# Substitutions in a minibinder against an SMI1/KNR4 family protein

The starting design was a 66-residue helical minibinder that lay with its third helix across an SMI1/KNR4 family protein from Gammaproteobacteria. All structures and binding effects described here were computed, not measured.

Target sequence: MQKLVDSLKLLFQEYDCEIEPTSNNALNIFRSKANALSVPKDVIEQLIEFYVHFYEVPCLDSLTLHSCDDSQLFEWWGDSEIWLGSRDYYILRWSADKNRFCVGDSSNVSFGEEEEFSCLSESILYLVNVYN

Starting binder: MSLVEEFMERFKSIGGSVEELEELYNEVKKVVEKMDLSPEELEEAERALKAIKYNEYVEIKREARQ

Co-folded model of the target and the binder:
């Protein structure tokens, strides 16, 4: 997590963007919703660890990470997926079927061969570095 | 798949709100469900539609911040 926090702080600084943590109230609402949907506790805790540092990433260098109260986050829960963010056509989602964070190129049929991660911070770092 | 391309062209032309994006997605999804597609083709088409809807949602948010 600390590597990710450090990298995103530099990105926010580069774009003169103010960093906002998620409020305790919003975190509690997110935790209750995710628990009610039976999201694994370790996935919830990883997401909360991120949201404690950043409310969102608001399209900085094409990187978008949705807030925990964003309507898009659980839009696809009917398919047991949490769609967490994107950079250009690369979409980061969590898949209950795989129990993995997945990064795939949405311009390819069925996202092509996705990169899979057990760790949220590694999946976001992959997305941050996809063009480097 | 020309249907995915048609969806993209229609969505770009309406300059949409999130509500209009949702309405268009549901309209196109109904068209896809009526097509004589194999189960594999249907799954691919639906995933492509979800991705297009998602990518346009992100674009709407980006433009709103300008």
């Amino acid at each position: 997590m600390q590597k990710l926090v450090d990298s995103l702080k530099l990105l926010f600084q580069e774009y003169d963007c103010e960093i906002e943590p998620t409020s305790n109230n919003a975190l509690n609402i997110f935790r209750s919703k995710a628990n009610a949907l039976s999201v694994p506790k370790d996935v919830i805790e990883q997401l909360i660890e991120f949201y404690v540092h950043f409310y969102e990433v608001p399209c900085l260098d094409s990187l978008t990470l949705h807030s925990c109260d964003d309507s898009q986050l659980f839009e696809w829960w009917g398919d047991s997926e949490i769609w967490l963010g994107s950079r250009d056509y690369y979409i980061l989602r969590w898949s209950a079927d795989k129990n993995r964070f997945c990064v795939g190129d949405s311009s390819n049929v069925s996202f092509g061969e996705e990169e899979e991660f057990s760790c949220l911070s590694e999946s976001i770092l992959y997305l941050v570095n996809v063009y480097n | 798949m020309s249907l995915v391309e048609e969806f993209m062209e229609r969505f770009k032309s309406i300059g949409g709100s999130v509500e209009e994006l949702e309405e268009l997605y549901n309209e196109v999804k109904k068209v896809v469900e009526k097509m004589d597609l194999s189960p594999e083709e249907l799954e691919e088409a639906e995933r492509a539609l979800k991705a297009i809807k998602y990518n346009e949602y992100v674009e709407i948010k980006r433009e709103a911040r300008q």

The binder's Tyr54 sat against the target's strands, while its Lys50, Lys53, Lys61 and Arg65 paired with acidic target residues. This design was the first baseline.

## 1. E44Q/R47Q

Binder Glu44 touched target Val109, while Arg47 paired with target Glu81 and lay near Ser110, Phe111 and Arg93. Predicted binding was stronger, and the mutant became the baseline. The glutamines retained contact with Val109 and Phe111. Relieving repulsion from Arg93 may have outweighed the lost salt bridge, although neither substitution was tested alone.

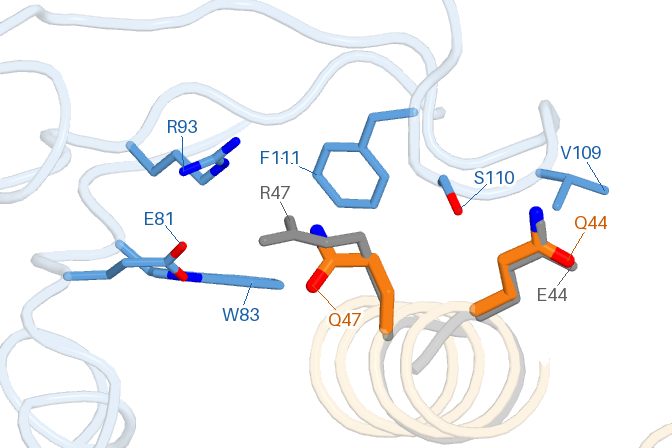
E44Q/R47Q near target Glu81, Arg93, Val109 and Phe111, with old side chains gray, new ones orange and target residues blue. The close-ups each come from a single predicted structure, whose polar contacts are dashed; the description keeps to bonds found in a majority of the models.

## 2. Y54L/R62F

Binder Tyr54 hydrogen-bonded to target His66, Ser86 and the Gly85 backbone and nestled against Trp83 and Ile91; Arg62 touched target Cys59. Predicted binding became much weaker. No reliable pose emerged, perhaps because leucine cannot supply tyrosine's hydrogen bonds.

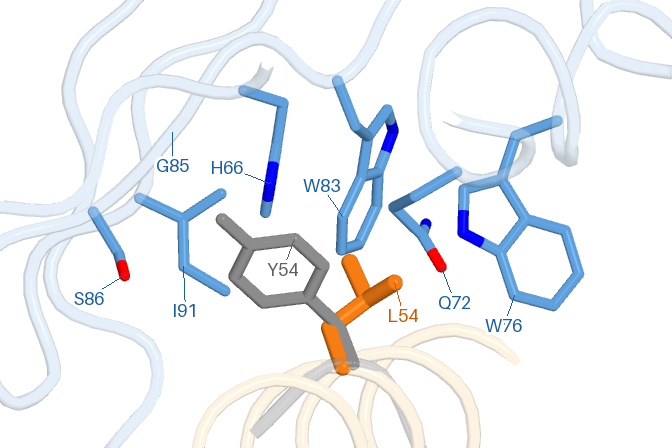
Y54L overlaid on the baseline pose, near target His66, Trp83 and Ser86.

## 3. Y54R/Y57Q

Both binder tyrosines contacted target His66 and Gln72, and Tyr57 hydrogen-bonded to target Asp70. The mutant was predicted to bind far more weakly. Its placement was uncertain; flexible polar chains probably replaced the rings' packing poorly.

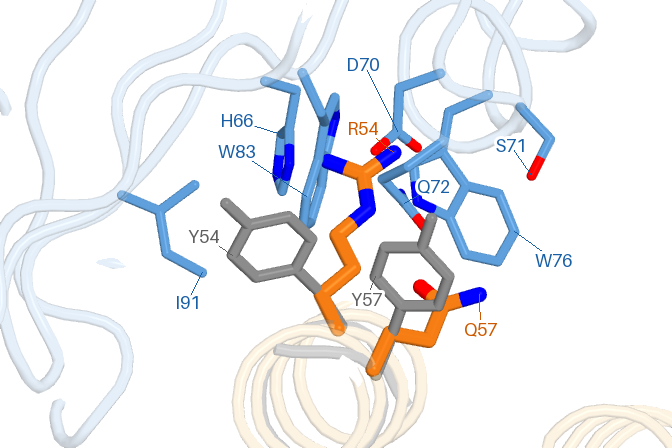
Y54R/Y57Q overlaid on the baseline pose, near target His66, Asp70 and Gln72.

## 4. E22N/K50T

Binder Glu22 lay near the like-charged target Glu75, while Lys50 rested on target Trp76 and Trp83 and paired with Asp79 and Glu81. Much weaker predicted binding followed, without a dependable pose. Threonine, short and neutral, presumably sacrificed more than any relief of repulsion returned.

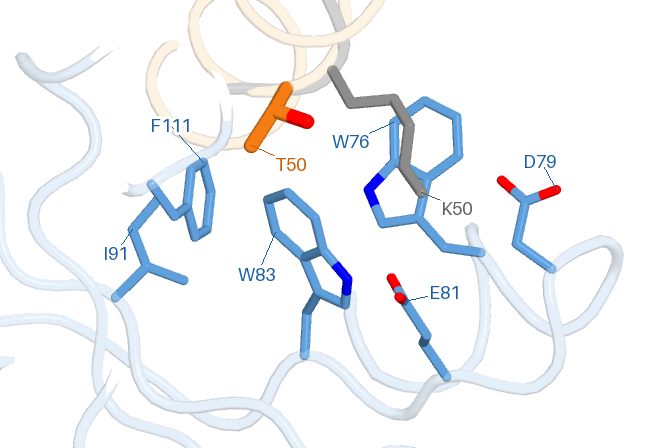
K50T overlaid on the baseline pose, near target Trp76, Asp79, Glu81 and Trp83.

## 5. F11Y/K12R/N55K

Phe11 and Lys12, in the binder's first helix, had no steady target contacts; Asn55 hydrogen-bonded to target Ser106. Predicted binding was much stronger, and all three substitutions entered the baseline.

Tyr11 and Arg12 both made backbone hydrogen bonds to target Tyr89. Tyr11 also bonded to target Ser106, and Arg12 to the backbone of target Ser107, whereas Lys55 only grazed the target. Binder Val4 and Glu5 now met target Val109, and Met8 met target Ser107. Recruiting the first helix as a second binding surface probably explained the gain, which could not be assigned to one substitution.

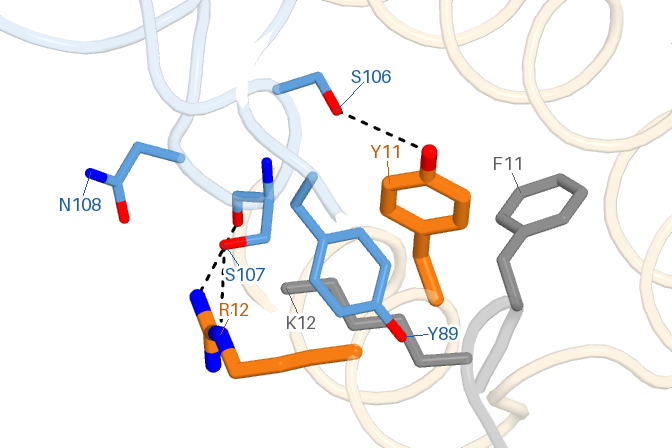
F11Y/K12R near target Tyr89, Ser106 and Ser107, with the old binder overlaid on the new pose.

## 6. K50Y/K61N

Binder Lys50 formed a salt bridge with target Asp79, and Lys61 bonded to target Asp70 and His66. Binding was predicted to be far weaker. The complex was not reliably modelled, plausibly because two charge pairs had been removed.

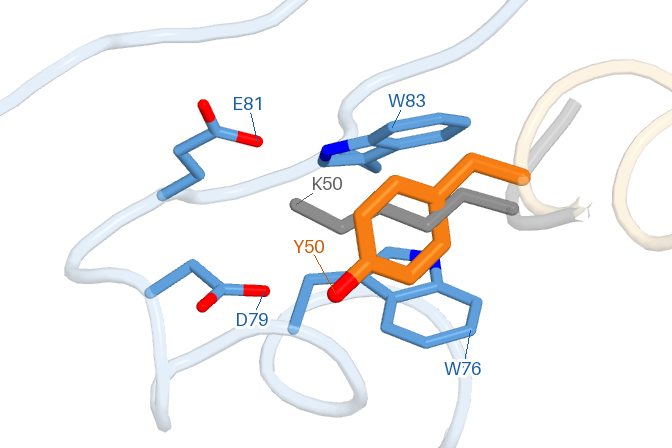
K50Y overlaid on the baseline pose, near target Trp76, Asp79 and Trp83.

## 7. E5Q/K50E/V58S

Binder Glu5 touched target Val109, Lys50 paired with target Asp79, and Val58 brushed target Thr64. Predicted binding weakened sharply. No trustworthy pose remained, but Glu50 would likely have been repelled by the target's acidic patch.

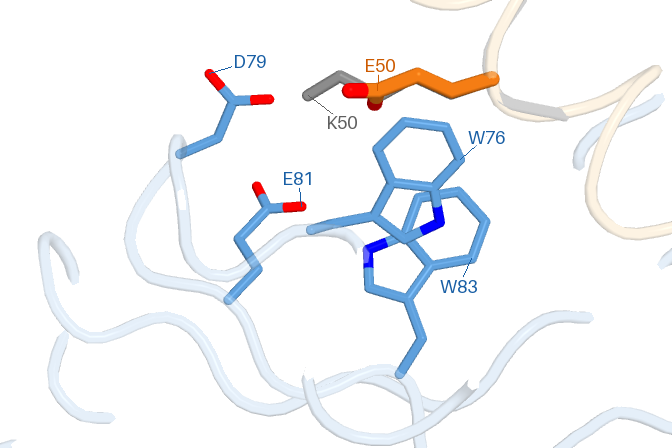
K50E overlaid on the baseline pose, near target Asp79 and Glu81.

## 8. Y54Q/R62W

Binder Tyr54 occupied its site between target His66 and Trp83, and Arg62 touched target Cys59. The result was much weaker predicted binding. Trp62 added contacts with target Glu56 and Pro58, but Gln54 kept only target Trp83 and Gly85, and the first helix lost some packing. The missing tyrosine ring was a likely cause.

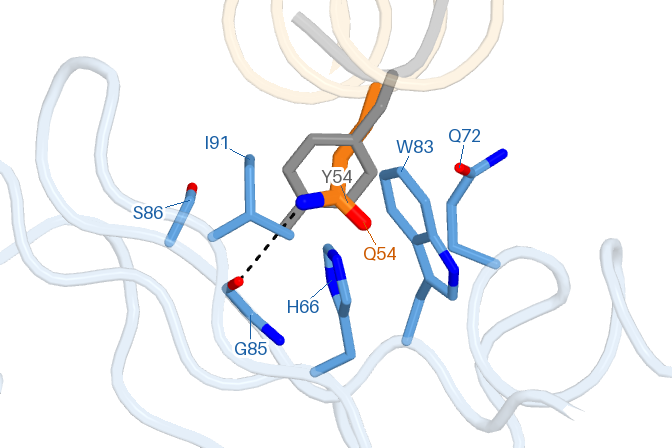
Y54Q near target His66, Trp83 and Gly85.

## 9. E5P/Y11F

Binder Glu5 rested on target Val109, while Tyr11 contacted target Tyr89, Ser106 and Ser107. This mutant had far weaker predicted binding and no settled pose. Proline may have distorted the first helix, an effect inseparable here from losing the tyrosine hydroxyl.

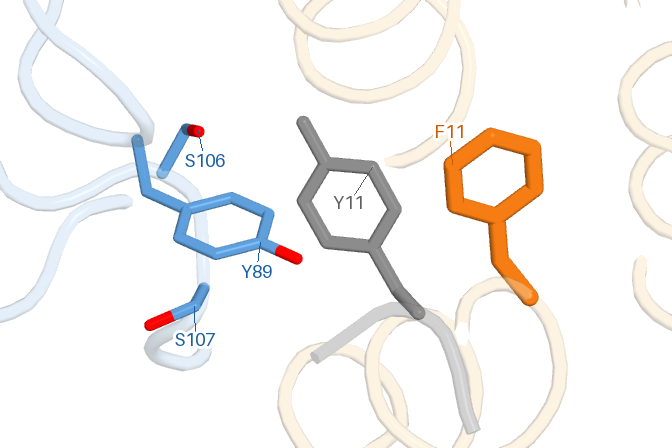
Y11F overlaid on the baseline pose, near target Tyr89, Ser106 and Ser107.

## 10. M35A/E56I

Neither the binder's loop residue Met35 nor its third-helix Glu56 touched the target consistently. Predicted binding grew stronger, making this mutant the baseline. The new residues also lacked steady contacts. Elsewhere, binder Lys53 regained a salt bridge to target Glu75, and Tyr11 lost target Ser106. These contacts did not clearly explain the gain.

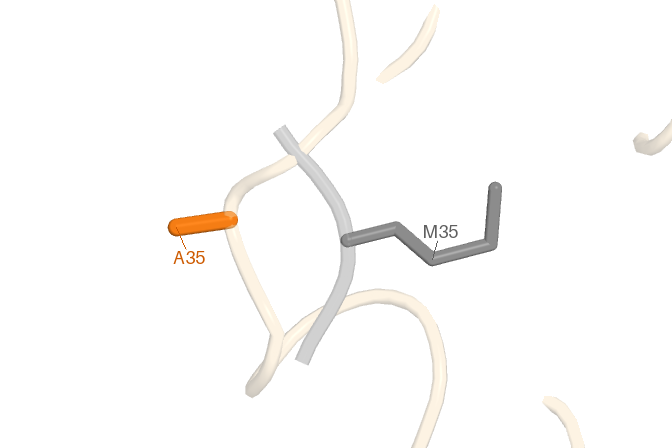
M35A, with the old binder overlaid on the new pose and no target residue close enough to draw.

## 11. Y11Q/R12K/R65V

Binder Tyr11 and Arg12 held target Tyr89 and Ser107, and Arg65 paired with target Glu56. Predicted binding was much weaker. The pose shifted: Gln11 bonded to Ser107, Lys12 merely brushed it, and Val65 touched target Cys59. Losing contacts at both ends of the interface probably loosened the fit.

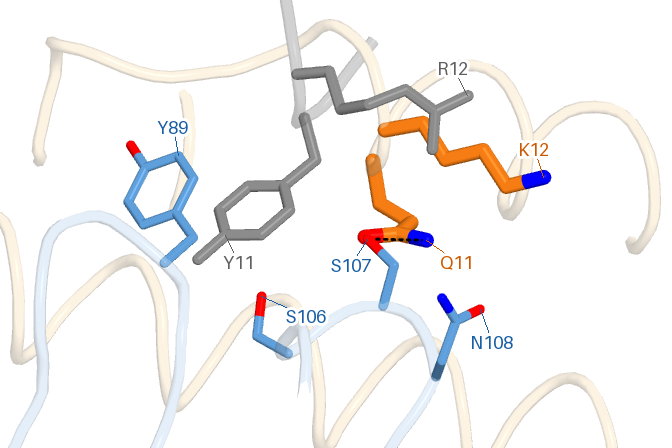
Y11Q/R12K near target Tyr89 and Ser107.

## 12. K50V/Y54Q

Binder Lys50 paired with target Asp79 and Glu81, while Tyr54 bonded to target His66, Gly85 and Ser86. Replacing both gave far weaker predicted binding. The new residues touched target Trp76 and Trp83 but made none of those polar interactions, suggesting that tryptophan packing alone was insufficient.

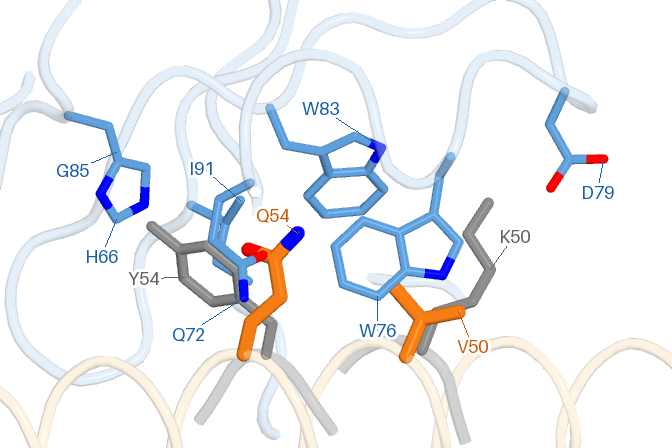
K50V/Y54Q near target His66, Trp76, Asp79 and Trp83.

## 13. A51S/Y54N

Binder Ala51 lay against target Phe111, and Tyr54 reached target His66 and Gln72. Predicted binding weakened greatly. Ser51 bonded to the backbone of target Ser106, and Asn54 to target Trp83 and Ser86. These new bonds apparently could not offset reduced packing and the first helix's lost bonds to target Tyr89.

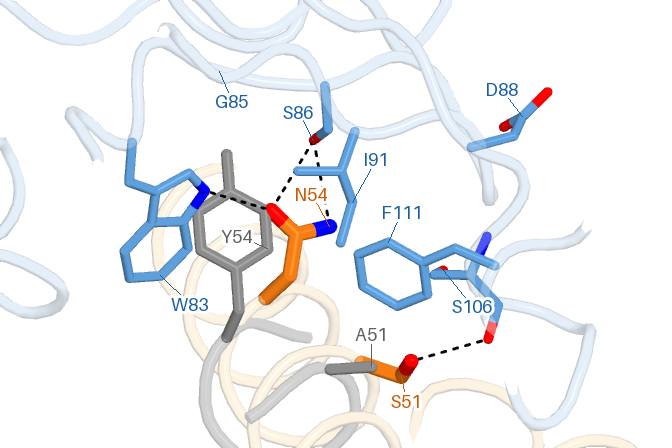
A51S/Y54N near target Trp83, Ser86, Ser106 and Phe111.

## 14. Q47E/R65K

Binder Gln47 touched target Ser110 and Phe111; Arg65 paired with target Glu56. The prediction was much weaker binding. In a shifted pose, Lys65 lacked the salt bridge, Glu47 lost Phe111, and the start of the first helix disengaged. Lysine's shorter reach, or a new negative charge near target Glu81, may have contributed.

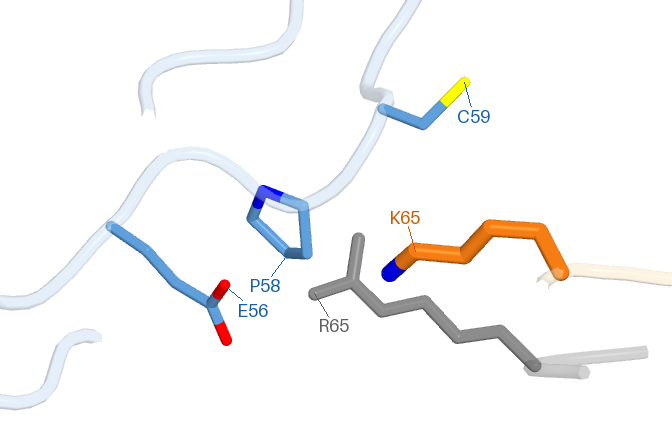
R65K near target Glu56, Pro58 and Cys59.

## 15. R12M/K61L

Binder Arg12 bonded to target Tyr89 and Ser107, and Lys61 to target His66 and Asp70. Predicted binding was far weaker, with no credible placement. Hydrophobic side chains were probably poor partners for these polar sites.

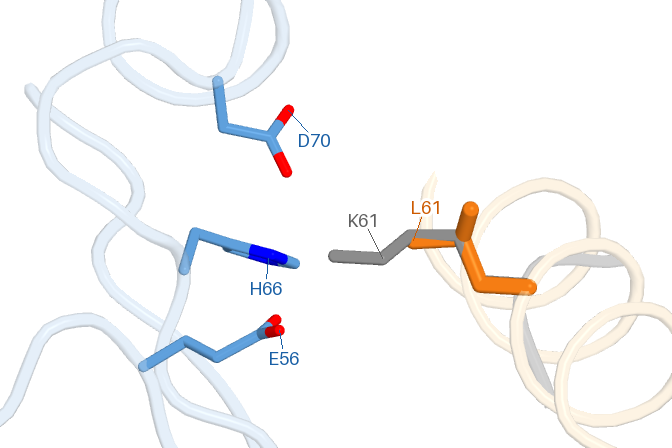
K61L overlaid on the baseline pose, near target His66 and Asp70.

## 16. G15L/K50Y/A51W

Binder Gly15 skimmed target Tyr89, Lys50 paired with target Asp79 and Glu81, and Ala51 touched target Phe111. Together the substitutions made predicted binding much weaker. The pose was unresolved; crowding and the lost positive charge were both plausible causes.

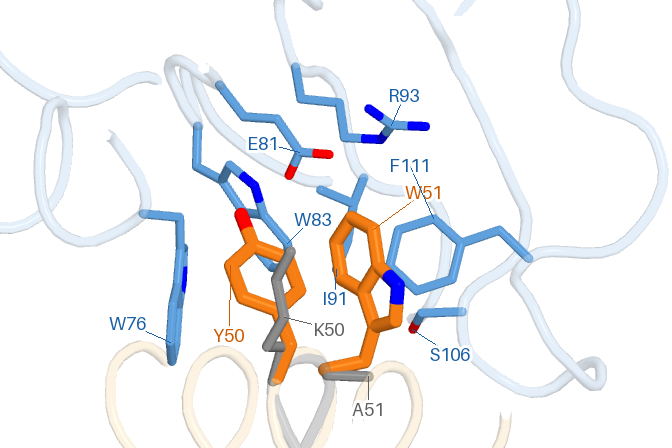
K50Y/A51W overlaid on the baseline pose, near target Glu81, Trp83 and Phe111.

## 17. R12G/Y54L/Y57S

Binder Arg12 contacted target Tyr89 and Ser107, while Tyr54 and Tyr57 pressed against target His66 and Gln72. Far weaker binding was predicted, without a convincing pose. The smaller residues probably stripped packing and hydrogen bonds from both binding helices.

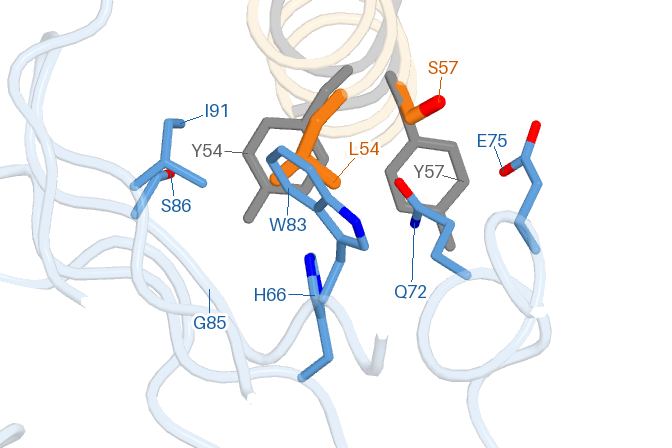
Y54L/Y57S near target His66, Gln72 and Trp83.

## 18. R12N/Y54H

Binder Arg12 held target Tyr89 and Ser107, and Tyr54 bonded to target His66, Gly85 and Ser86. Predicted binding proved much weaker. Asn12 retained only Ser107. His54 still bonded to His66 but lost target Gln72, Ser86 and Ile91, suggesting that its smaller ring filled the site incompletely.

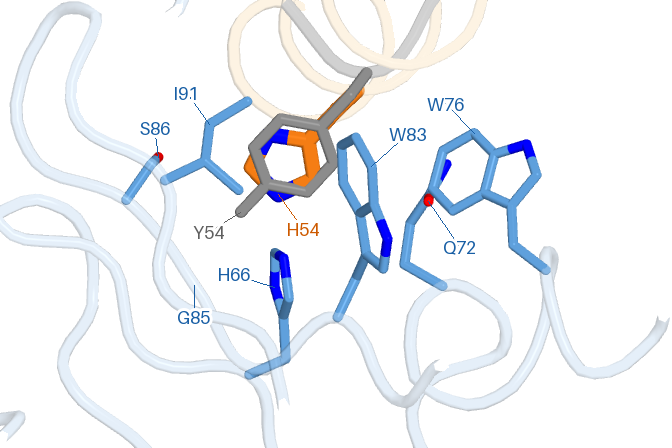
Y54H near target His66, Trp83, Ser86 and Ile91.

## What the predictions favored

Mutant 10 was the best design, carrying F11Y/K12R/M35A/E44Q/R47Q/N55K/E56I. Its interface was confidently modelled, and its predicted binding was much stronger than the starting design's.

Final binder: MSLVEEFMERYRSIGGSVEELEELYNEVKKVVEKADLSPEELEQAEQALKAIKYKIYVEIKREARQ

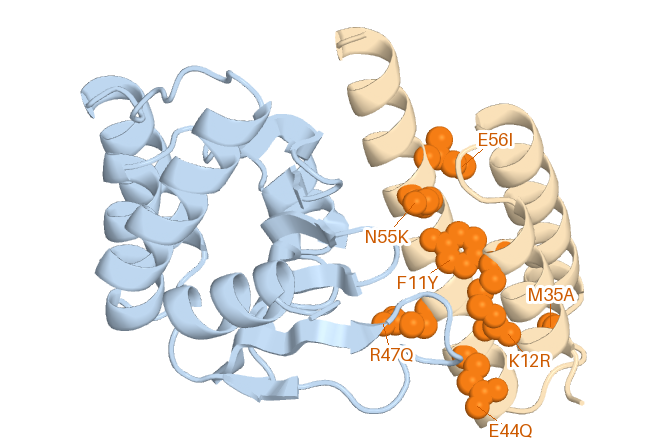
The final complex, with the target pale blue, the binder pale orange and substituted side chains as orange spheres.

The predictions favored a third helix with tyrosine at binder position 54, combining broad packing with hydrogen bonds, and another at 57 beside target His66 and Asp70. They favored lysine at 50, whose chain crossed two target tryptophans to reach Asp79 and Glu81, along with Lys61 and Arg65 opposite target Asp70 and Glu56. Neutral glutamines at 44 and 47 and a small alanine at 51 suited the target's Val109–Phe111 loop. On the first helix, Tyr11 and Arg12 extended the interface to target Tyr89 and Ser107.

Because substitutions always came in groups, these individual preferences remained inferences. The predictions argued against replacing Tyr54, removing positive charge at 50 or 61, or disturbing the first helix's contacts, even when new contacts formed elsewhere.